Side-chain preferences of an antibody Fv against an OsmC family protein

The starting design is an antibody Fv that lies across the strands of its target, an OsmC family protein from Chlorobiaceae, and reaches a neighbouring helix. None of these binders has been made or assayed; structures and binding effects alike are predicted.

Target: MHTSVRFNGKLPLVGQNDKGQKTRFDASMDFSGPARYASPMEVVLESFAACSMMDIIAILKKMRKELINLEADLEAERADGHPKVFTSIHVRYRLKSPDCSLEEFNKAITLSIDKYCSVAAMLRGSGCSITWDSGLGRA

Starting design: VH: EVQLVQSGAEVKKPGESLKISCKGSGYTFTNFYIGWVRQMPGKGLEWMGIIQPKNLTTRYSPSFQGQVTISADKSITTAYLQWSSLKASDTAMYYCARSLSFSPFDYWGQGTLVTVSS VL: DIVMTQTPLSSPVTLGQPASISCRSSQSLLNSRGRNVLSWLQQRPGQPPRLLIYDAEYLYSGVPDRFSGSGAGTDFTLKISRVEAEDVGVYYCMQNYQLPFTFGGGTKVEIK

Folding the sequences together gives this model.
């Protein structure tokens, strides 16, 4: 796996992988106003959510469930001092599905968070606690 | 297991002070707001106010502004509701509840019955 | 303040039959993310409130799927598809869209 990130004299930073796909990062507001792109720490949170959601989607599709919409809201605590690592993350998952039960949804989340999600494993390995809850909307 | 455990029932006289507590466990306390809700005997629910334990920012319902003080001590994962001078009309059940942001209140404490009578 | 109006005030229901509770807000509860910030709570006799439904339509984990929520904007409905004995209690809607947060007046569900 190869990727690069470049600073070209001004923000945003631009990341690029071997396929030429780009990601942009800001750190804070610049002179022209609010940041246009997520910070690196926000991208870590988003990557965690996305990694877990990819597992959840795959698991529920293997169970033949119709997925109308899947969302995640994350709240994170950071250490008071530097480095300000994530110390705690709570994830609220919302699924809309006509044929998935809450028990089946929770099983998929558990499998992702506890077993398959590499980003979750990395965060836990650094001492971050991860908790979650779920909600099911009918389609 | 997420729990909000409140302090025990109180019997007080008008004019006395009181501080009741709500201890959170089984979750990261500073990730959640704590709200306080009053239920007068035989009546519905009334939101009193909310605190963010991370930074101690508080908001009160206009009906309770200046009537009570909401506080928290994150080192012992506890939120508080207090009166400097109780009135008979403060007789009620008081609940604490948590929320991830402002919504929803997903876990509730067992309640603290406060009785104020001469 | 957002006024929350519940109907009916009392809903006696035959065991196994459906129940429907309405909640109306004095202004829209739809936020900028497209969510209706309305919760349904159950209070069984002698117990604290319990979350059933949040954001109008999402069944909270651990809540039986006989409960469902619907509605948008200012009009919301809680349905119990088949009322069980344990469903006796008072049901409240609550808006967390803006401060101060406010509740409906409650609907008592009882078995007749």
């Amino acid at each position: 796996m190869h990727t690069s990130v470049r600073f070209n004299g001004k923000l945003p930073l631009v990341g690029q992988n071997d396929k030429g796909q780009k990601t942009r990062f800001d750190a804070s507001m610049d002179f022209s106003g609010p940041a246009r792109y997520a910070s690196p720490m926000e991208v870590v949170l988003e990557s965690f959510a996305a990694c877990s959601m990819m597992d959840i989607i795959a698991i529920l599709k293997k169970m033949r469930k119709e997925l109308i919409n899947l969302e995640a809201d994350l709240e994170a605590e950071r250490a008071d001092g530097h480095p300000k690592v994530f110390t705690s993350i709570h994830v609220r998952y919302r699924l809309k599905s006509p044929d998935c039960s809450l028990e089946e949804f929770n099983k998929a989340i558990t499998l992702s968070i506890d077993k398959y999600c590499s980003v979750a494993a990395m965060l836990r390995g650094s001492g971050c606690s991860i908790t979650w809850d779920s909600g099911l909307g009918r389609a | 297991e997420v729990q909000l455990v409140q302090s025990g029932a109180e019997v007080k006289k008008p004019g006395e002070s009181l501080k009741i507590s709500c201890k959170g466990s089984g979750y990261t306390f500073t990730n959640f707001y704590i709200g306080w809700v009053r239920q007068m005997p035989g009546k519905g629910l009334e939101w009193m106010g909310i605190i963010q334990p991370k930074n101690l920012t508080t908001r009160y319902s206009p009906s309770f502004q200046g009537q009570v003080t909401i506080s928290a001590d994150k080192s012992i994962t506890t939120a508080y509701l207090q009166w400097s001078s109780l009135k008979a009309s403060d007789t009620a059940m008081y609940y604490c509840a948590r929320s991830l942001s402002f919504s929803p209140f997903d876990y509730w404490g067992q309640g603290t019955l406060v009785t104020v009578s001469s | 303040d957002i006024v929350m109006t519940q109907t009916p005030l009392s809903s006696p229901v035959t065991l196994g039959q459906p129940a429907s509770i309405s909640c109306r807000s004095s202004q829209s509860l739809l936020n900028s993310r497209g969510r209706n910030v309305l919760s349904w709570l159950q209070q069984r006799p002698g117990q604290p409130p319990r979350l059933l439904i949040y954001d109008a339509e999402y069944l909270y984990s651990g809540v039986p799927d006989r409960f469902s929520g619907s509605g948008a904007g200012t009009d919301f409905t809680l349905k119990i598809s088949r009322v069980e004995a344990e469903d006796v209690g008072v049901y409240y809607c609550m808006q967390n869209y803006q401060l101060p947060f406010t509740f409906g007046g409650g609907t008592k569900v009882e078995i007749k």

Numbering is sequential along each chain. Binder residues are labelled heavy or light, and all others belong to the target. The heavy-chain loops meet target Glu75, Glu77, Ser88, His90 and Arg92. The light chain pairs charges with Glu71, Asp73, Arg94 and Lys96, while its CDR-L2 makes backbone hydrogen bonds with Ser134 and Leu136. Each step mutates the baseline, the best design so far.

1. The first step combines heavy Thr28→Ser, Thr30→Arg and Leu100→Lys with light Arg35→Lys. The threonines hydrogen-bond to target Ser88 and Glu77 respectively, the leucine rests on Glu75, His90 and Arg92, and the arginine pairs with Glu71 and Asp73. As a result of these mutations, predicted affinity decreases sharply. No reliable pose emerges, and no single mutation can be blamed.

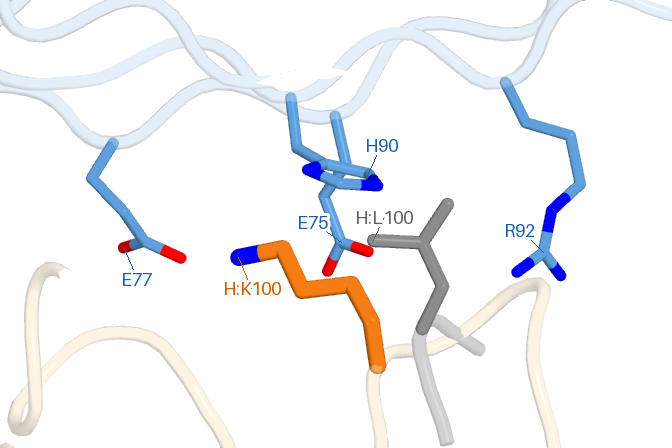
Heavy Leu100→Lys beside target Glu75, His90 and Arg92, with the old side chain gray, the new one orange and the target blue. In every panel, a dashed line is a polar contact in that particular model; the text follows the consensus of the predictions, so the two can differ.

2. Light Tyr54→Trp and Tyr58→Gly replace rings that both lie against target Arg94 and Gly135, the former hydrogen-bonding to the Gly135 backbone. Once both are in place, the binder is predicted to bind far more loosely, and the pair is dropped. Its placement is uncertain, but losing a hydroxyl at one site and a whole ring at the other could undermine this patch.

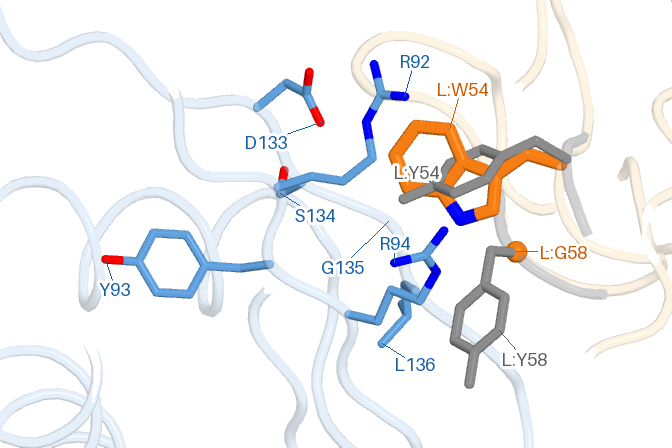
Light Tyr54→Trp and Tyr58→Gly, laid onto the baseline pose, with target Arg92, Arg94 and Gly135.

3. Heavy Thr30→Ile and Leu100→Asp accompany light Arg35→Phe and Tyr54→Trp. The original residues contact, among others, target Glu77, Glu75, Asp73 and Gly135, in that order. Against the baseline, the variant loses heavily on predicted affinity. It cannot be placed with confidence; lost polar bonds and an acid introduced near Glu75 are both plausible causes.

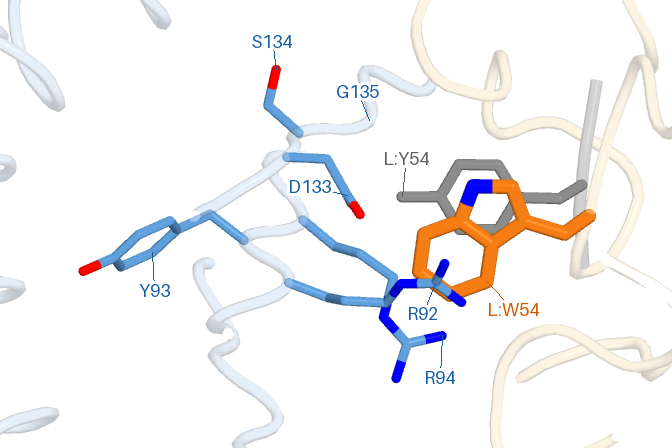
Light Tyr54→Trp with target Arg92, Arg94 and Gly135.

4. Heavy Lys54→Tyr alone replaces a lysine that leans on target Glu77 and forms a salt bridge with it. The expectation is that this mutation greatly weakens binding. No dependable structure shows why, although a bulky neutral ring probably suits this acidic neighbourhood poorly.

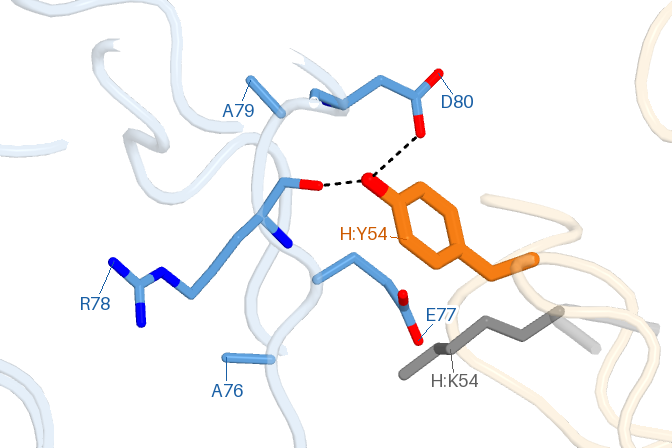
Heavy Lys54→Tyr near target Glu77 and Asp80.

5. Heavy Lys54→Arg and Pro104→Glu alter contacts with target Glu77 and Arg92, while light Tyr58→Phe and Tyr60→Arg alter rings resting on the Arg94 patch and Asp133. With the binder so modified, its computed affinity holds roughly steady, and the baseline stays. The heavy arginine keeps the Glu77 bridge, the glutamate pairs with Arg92, and the phenylalanine covers Arg94, Leu136 and Gly137. The light arginine only grazes Leu102 and Ser134. Gains and losses may cancel.

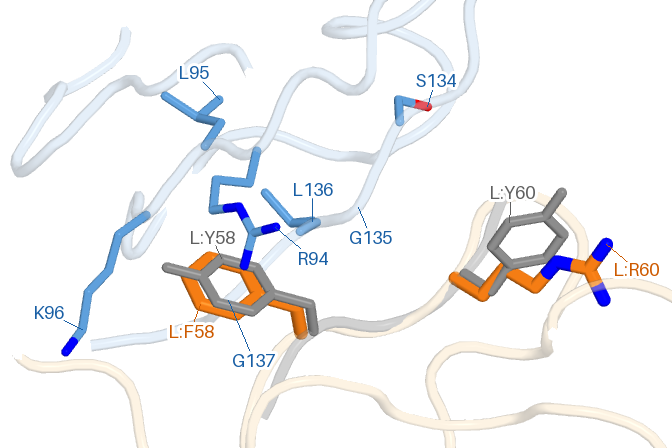
Light Tyr58→Phe and Tyr60→Arg with target Arg94, Ser134 and Leu136.

6. Heavy Leu100→Gln puts a polar side chain where leucine touches target Glu75, His90 and Arg92. Modelled engagement of the target wanes, so leucine remains. Glutamine no longer reaches Arg92, and although heavy Ser101 gains a hydrogen bond to Glu75, heavy Thr30 loses its bond to Glu77. The site appears to prefer nonpolar packing.

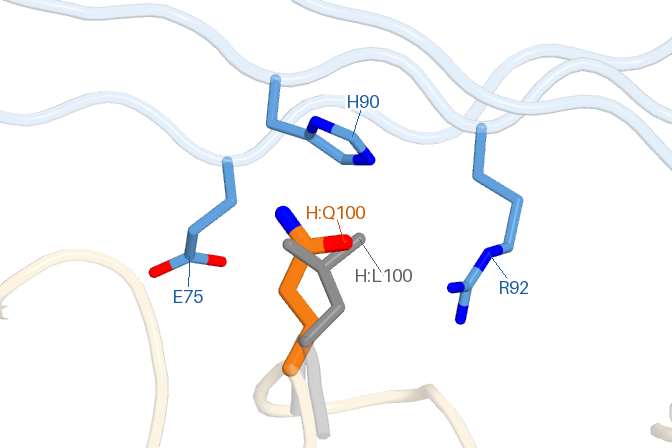
Heavy Leu100→Gln with target Glu75, His90 and Arg92.

7. Heavy Lys54→Arg and light Tyr58→Phe return by themselves, replacing the partner of target Glu77 and the ring over Arg94 and Lys96. As a result, predicted affinity increases, and the pair enters the baseline. Arginine bridges both Glu75 and Glu77 and bonds to the Ala76 backbone, while phenylalanine preserves most of the ring's packing. Either could be responsible. The other two mutations of step 5, taken together, apparently offset this benefit.

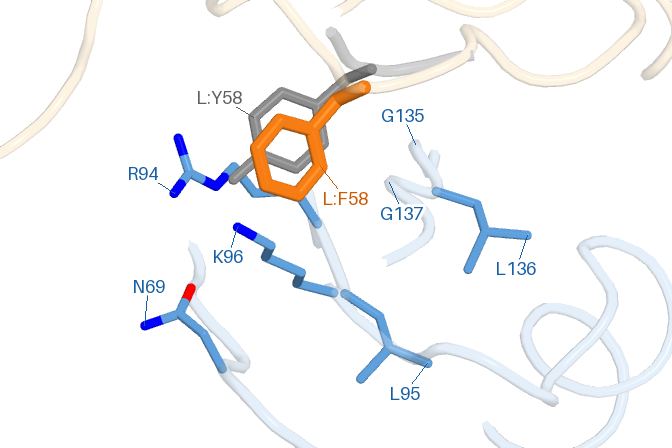
Light Tyr58→Phe with target Arg94, Lys96, Leu136 and Gly137.

8. Heavy Asn31→Leu removes an amide residue that touches target Glu75 and hydrogen-bonds to Ser88 and the Glu77 backbone. Once leucine is in place, the binder is predicted to bind more tightly, and the mutation is carried forward. Leucine spreads over Glu75, Ala76, Glu77, Ser88 and Ile89. Covering these strands probably outweighs hydrogen bonds for which water competes.

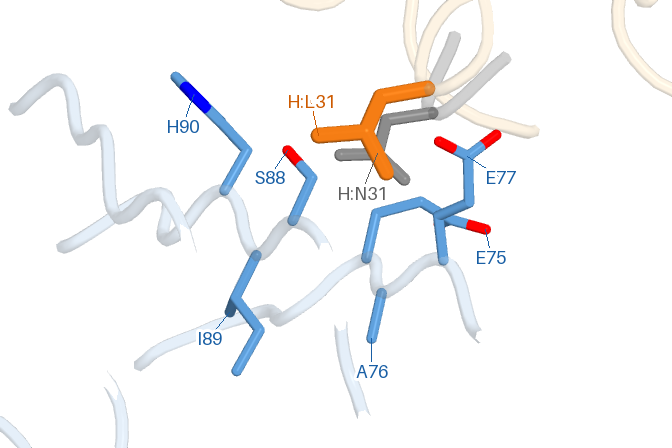
Heavy Asn31→Leu with target Glu75, Ala76, Glu77, Ser88 and Ile89.

9. Heavy Phe32→Glu exchanges the ring lying against target His90 for an acid. Against the baseline, this variant loses by a wide margin on computed affinity. Glutamate finds no lasting contact, suggesting that aromatic packing on the histidine matters; added negative charge near the target's acids may also hurt.

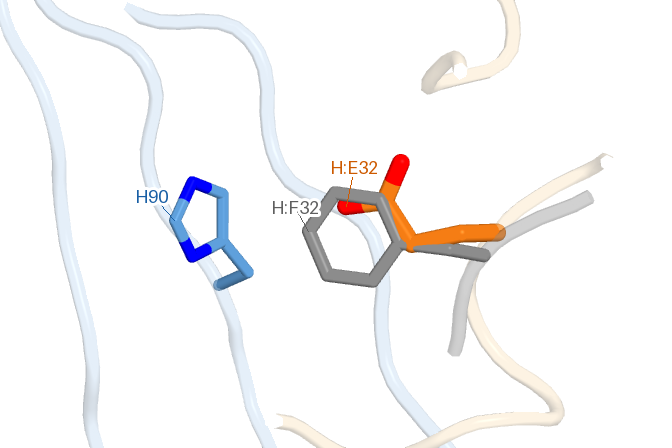
Heavy Phe32→Glu beside target His90.

10. Heavy Thr28→Ser joins light Arg35→His, Phe58→Met and Leu59→Tyr. In the baseline, threonine meets target Ser88, arginine bridges Glu71 and Asp73, phenylalanine spans Arg94–Lys96 and Gly135–Gly137, and leucine bonds to Leu136 through its backbone. The prediction is that this set weakens binding. Histidine trades the salt bridges for hydrogen bonds to Glu71 and Arg94, and methionine covers less of the target. These losses may outweigh tyrosine's added packing on Leu102, Leu136 and Arg138.

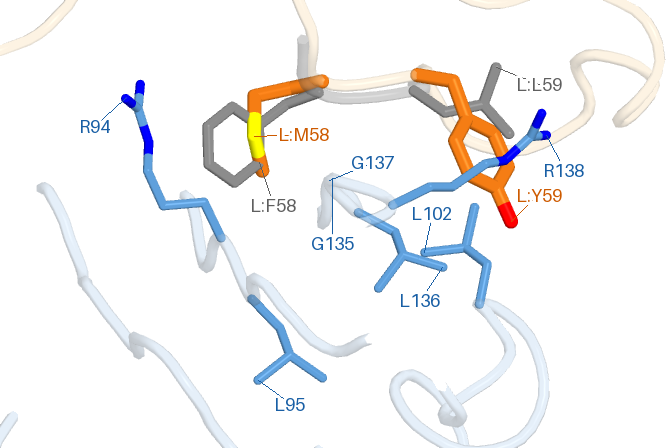
Light Phe58→Met and Leu59→Tyr with target Arg94, Leu102, Leu136 and Arg138.

11. Heavy Leu31→Asn and Arg54→Lys and light Phe58→Tyr restore starting residues, alongside light Val37→Leu. The heavy residues being replaced both touch target Glu77, the phenylalanine covers the Arg94 patch, and the valine has no stable contact. Through these mutations, predicted affinity falls. Asparagine returns to hydrogen bonding, lysine lacks the bridge that arginine makes to Asp80 in this baseline, and tyrosine packs less widely. Losing heavy Leu31 probably contributes, given step 8.

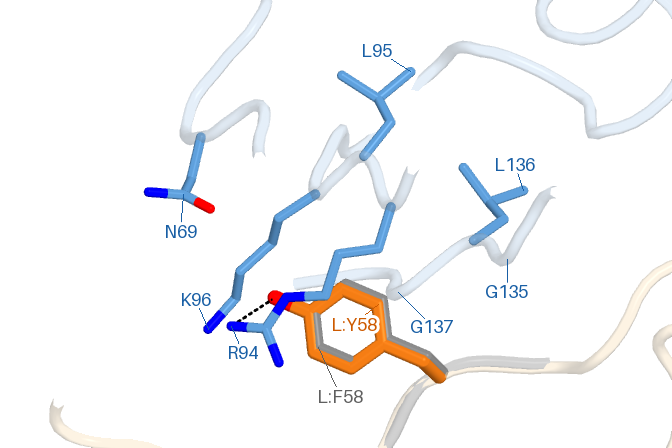
Light Phe58→Tyr with target Arg94, Leu95, Lys96 and Leu136.

12. Light Phe58→Gln alone removes the ring spanning target Arg94–Lys96 and Gly135–Gly137. Predicted engagement wanes severely, and phenylalanine stays. The variant has no trustworthy pose, but a flexible amide is presumably a poor substitute for a flat surface across these strands.

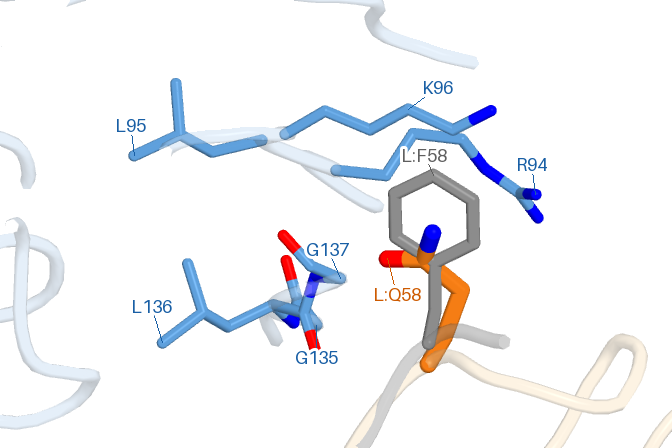
Light Phe58→Gln with target Arg94, Lys96, Gly135 and Gly137.

13. Heavy Leu100→Phe comes with light Ser32→Asp, Val37→Leu and Tyr60→Arg. The old leucine now touches only target Glu75, the tyrosine rests on Asp133, and the serine and valine make no regular contact. As a result of the four mutations, computed affinity increases, and all enter the baseline. Phenylalanine reaches Asp73, Leu74, Glu75, His90 and Arg92, and heavy Ser101 gains a hydrogen bond to Glu75. The new light residues scarcely meet the target, so the ring is a plausible contributor, though its effect is not isolated.

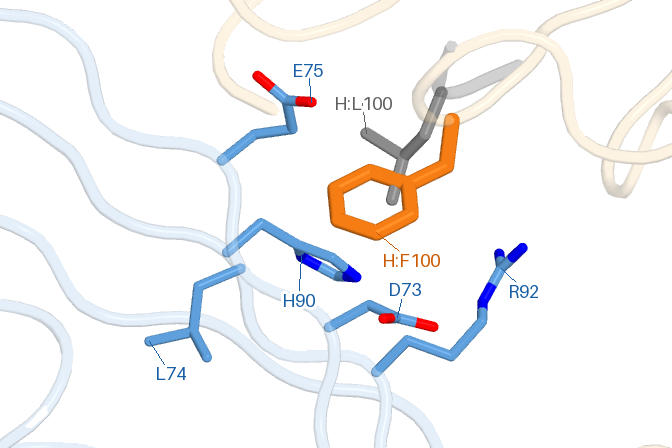
Heavy Leu100→Phe with target Asp73, Leu74, Glu75, His90 and Arg92.

14. Heavy Leu31→Asn and Arg54→Lys replace a leucine covering target Glu75–Glu77 and Ser88–His90 and an arginine bridging Glu77 and Asp80. Once both are introduced, the binder is expected to bind more loosely. Asparagine regains its hydrogen bonds without the broad packing, and lysine merely brushes Ala76 and Glu77. From this step alone, either loss could explain the decline.

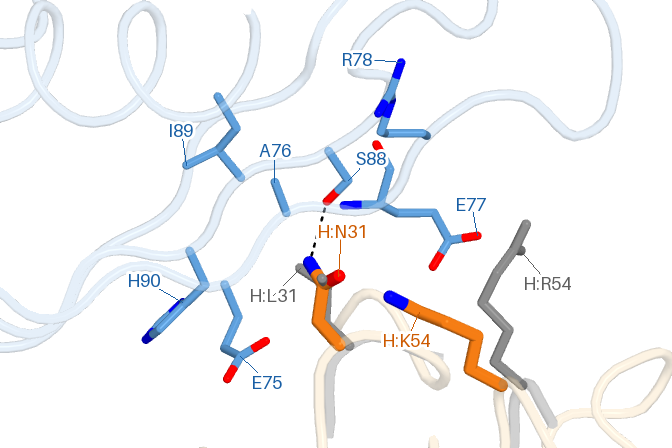
Heavy Leu31→Asn and Arg54→Lys with target Glu75, Glu77, Ser88 and His90.

15. Heavy Arg54→Lys is made singly, removing the arginine that pairs with target Glu77 and Asp80 and bonds to the Arg78 backbone. Against the baseline, the variant roughly ties on predicted affinity, and arginine is retained. Lysine only skims Ala76, so the contacts do not explain the tie. By inference, the decline in step 14 stems mainly from losing heavy Leu31.

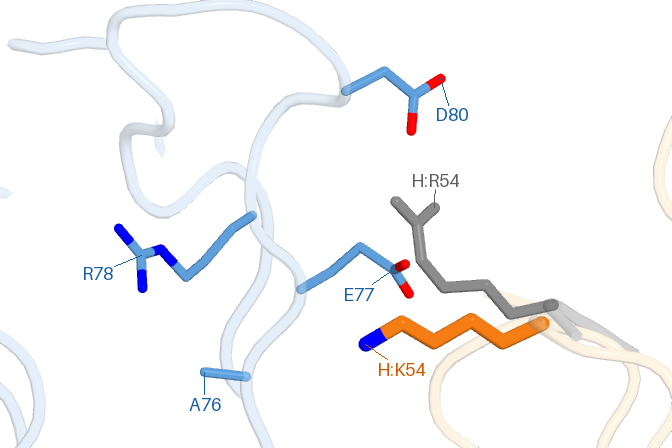
Heavy Arg54→Lys with target Ala76, Glu77, Arg78 and Asp80.

16. Heavy Thr28→His and Leu31→Arg, both at sites touching target Ser88, accompany light Arg33→His and Ser61→Tyr, whose original residues bridge Asp73 and hydrogen-bond to Asn106 respectively. The expectation is that these mutations weaken binding greatly. Heavy Arg31 makes only glancing contact, the Asp73 bridge from light position 33 disappears, and the other two sites keep packing but lose their hydrogen bonds to Ser88 and Asn106. The damage may well be cumulative.

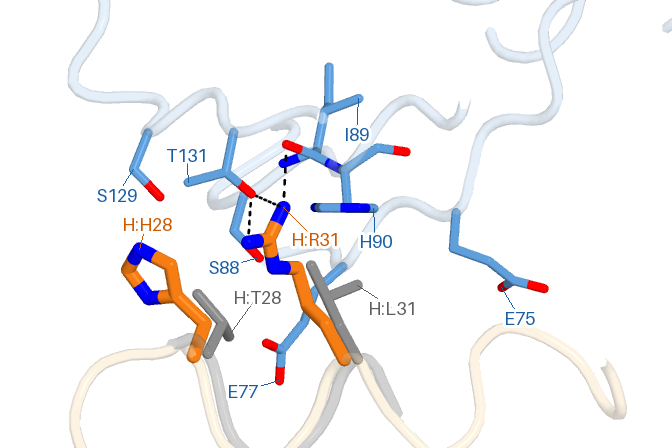
Heavy Leu31→Arg and Thr28→His with target Glu75, Glu77, Ser88 and His90.

The best design overall is that of step 13, which has a confidently modelled interface and is predicted to bind far better than the start. It carries heavy Asn31→Leu, Lys54→Arg and Leu100→Phe, with light Ser32→Asp, Val37→Leu, Tyr58→Phe and Tyr60→Arg.

Final design: VH: EVQLVQSGAEVKKPGESLKISCKGSGYTFTLFYIGWVRQMPGKGLEWMGIIQPRNLTTRYSPSFQGQVTISADKSITTAYLQWSSLKASDTAMYYCARSFSFSPFDYWGQGTLVTVSS VL: DIVMTQTPLSSPVTLGQPASISCRSSQSLLNDRGRNLLSWLQQRPGQPPRLLIYDAEFLRSGVPDRFSGSGAGTDFTLKISRVEAEDVGVYYCMQNYQLPFTFGGGTKVEIK

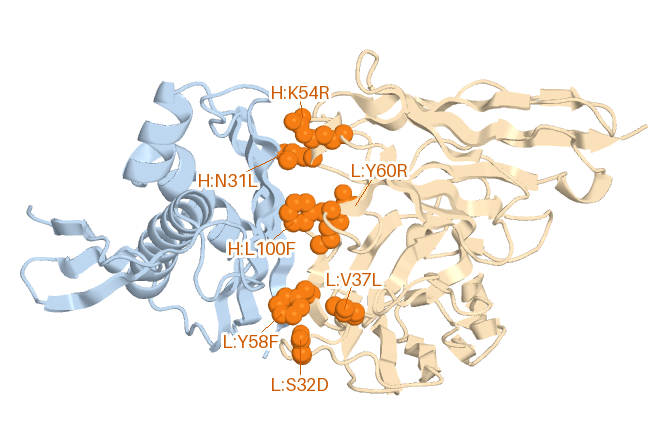
The final complex, with the target pale blue, the binder pale orange and side chains that differ from the start as orange spheres.

Although this target face is highly charged, the predictions favor nonpolar side chains lying across its strands: leucine at heavy 31, phenylalanine at heavy 32, a large hydrophobic residue at heavy 100 and an aromatic ring at light 58. Around them, they favor complementary charge, with either arginine or lysine at heavy 54 near target Glu77. The best design also keeps light Arg33 and Arg35 against the target's acids, light Asp55 and Glu57 and heavy Asp106 against its bases, and the hydrogen bonds of light Tyr54 and the CDR-L2 backbone, though none of these is tested singly. The predictions argue against polar or charged replacements at the packing positions, even where an opposite charge lies nearby, and against tyrosine in place of the basic residue at heavy 54.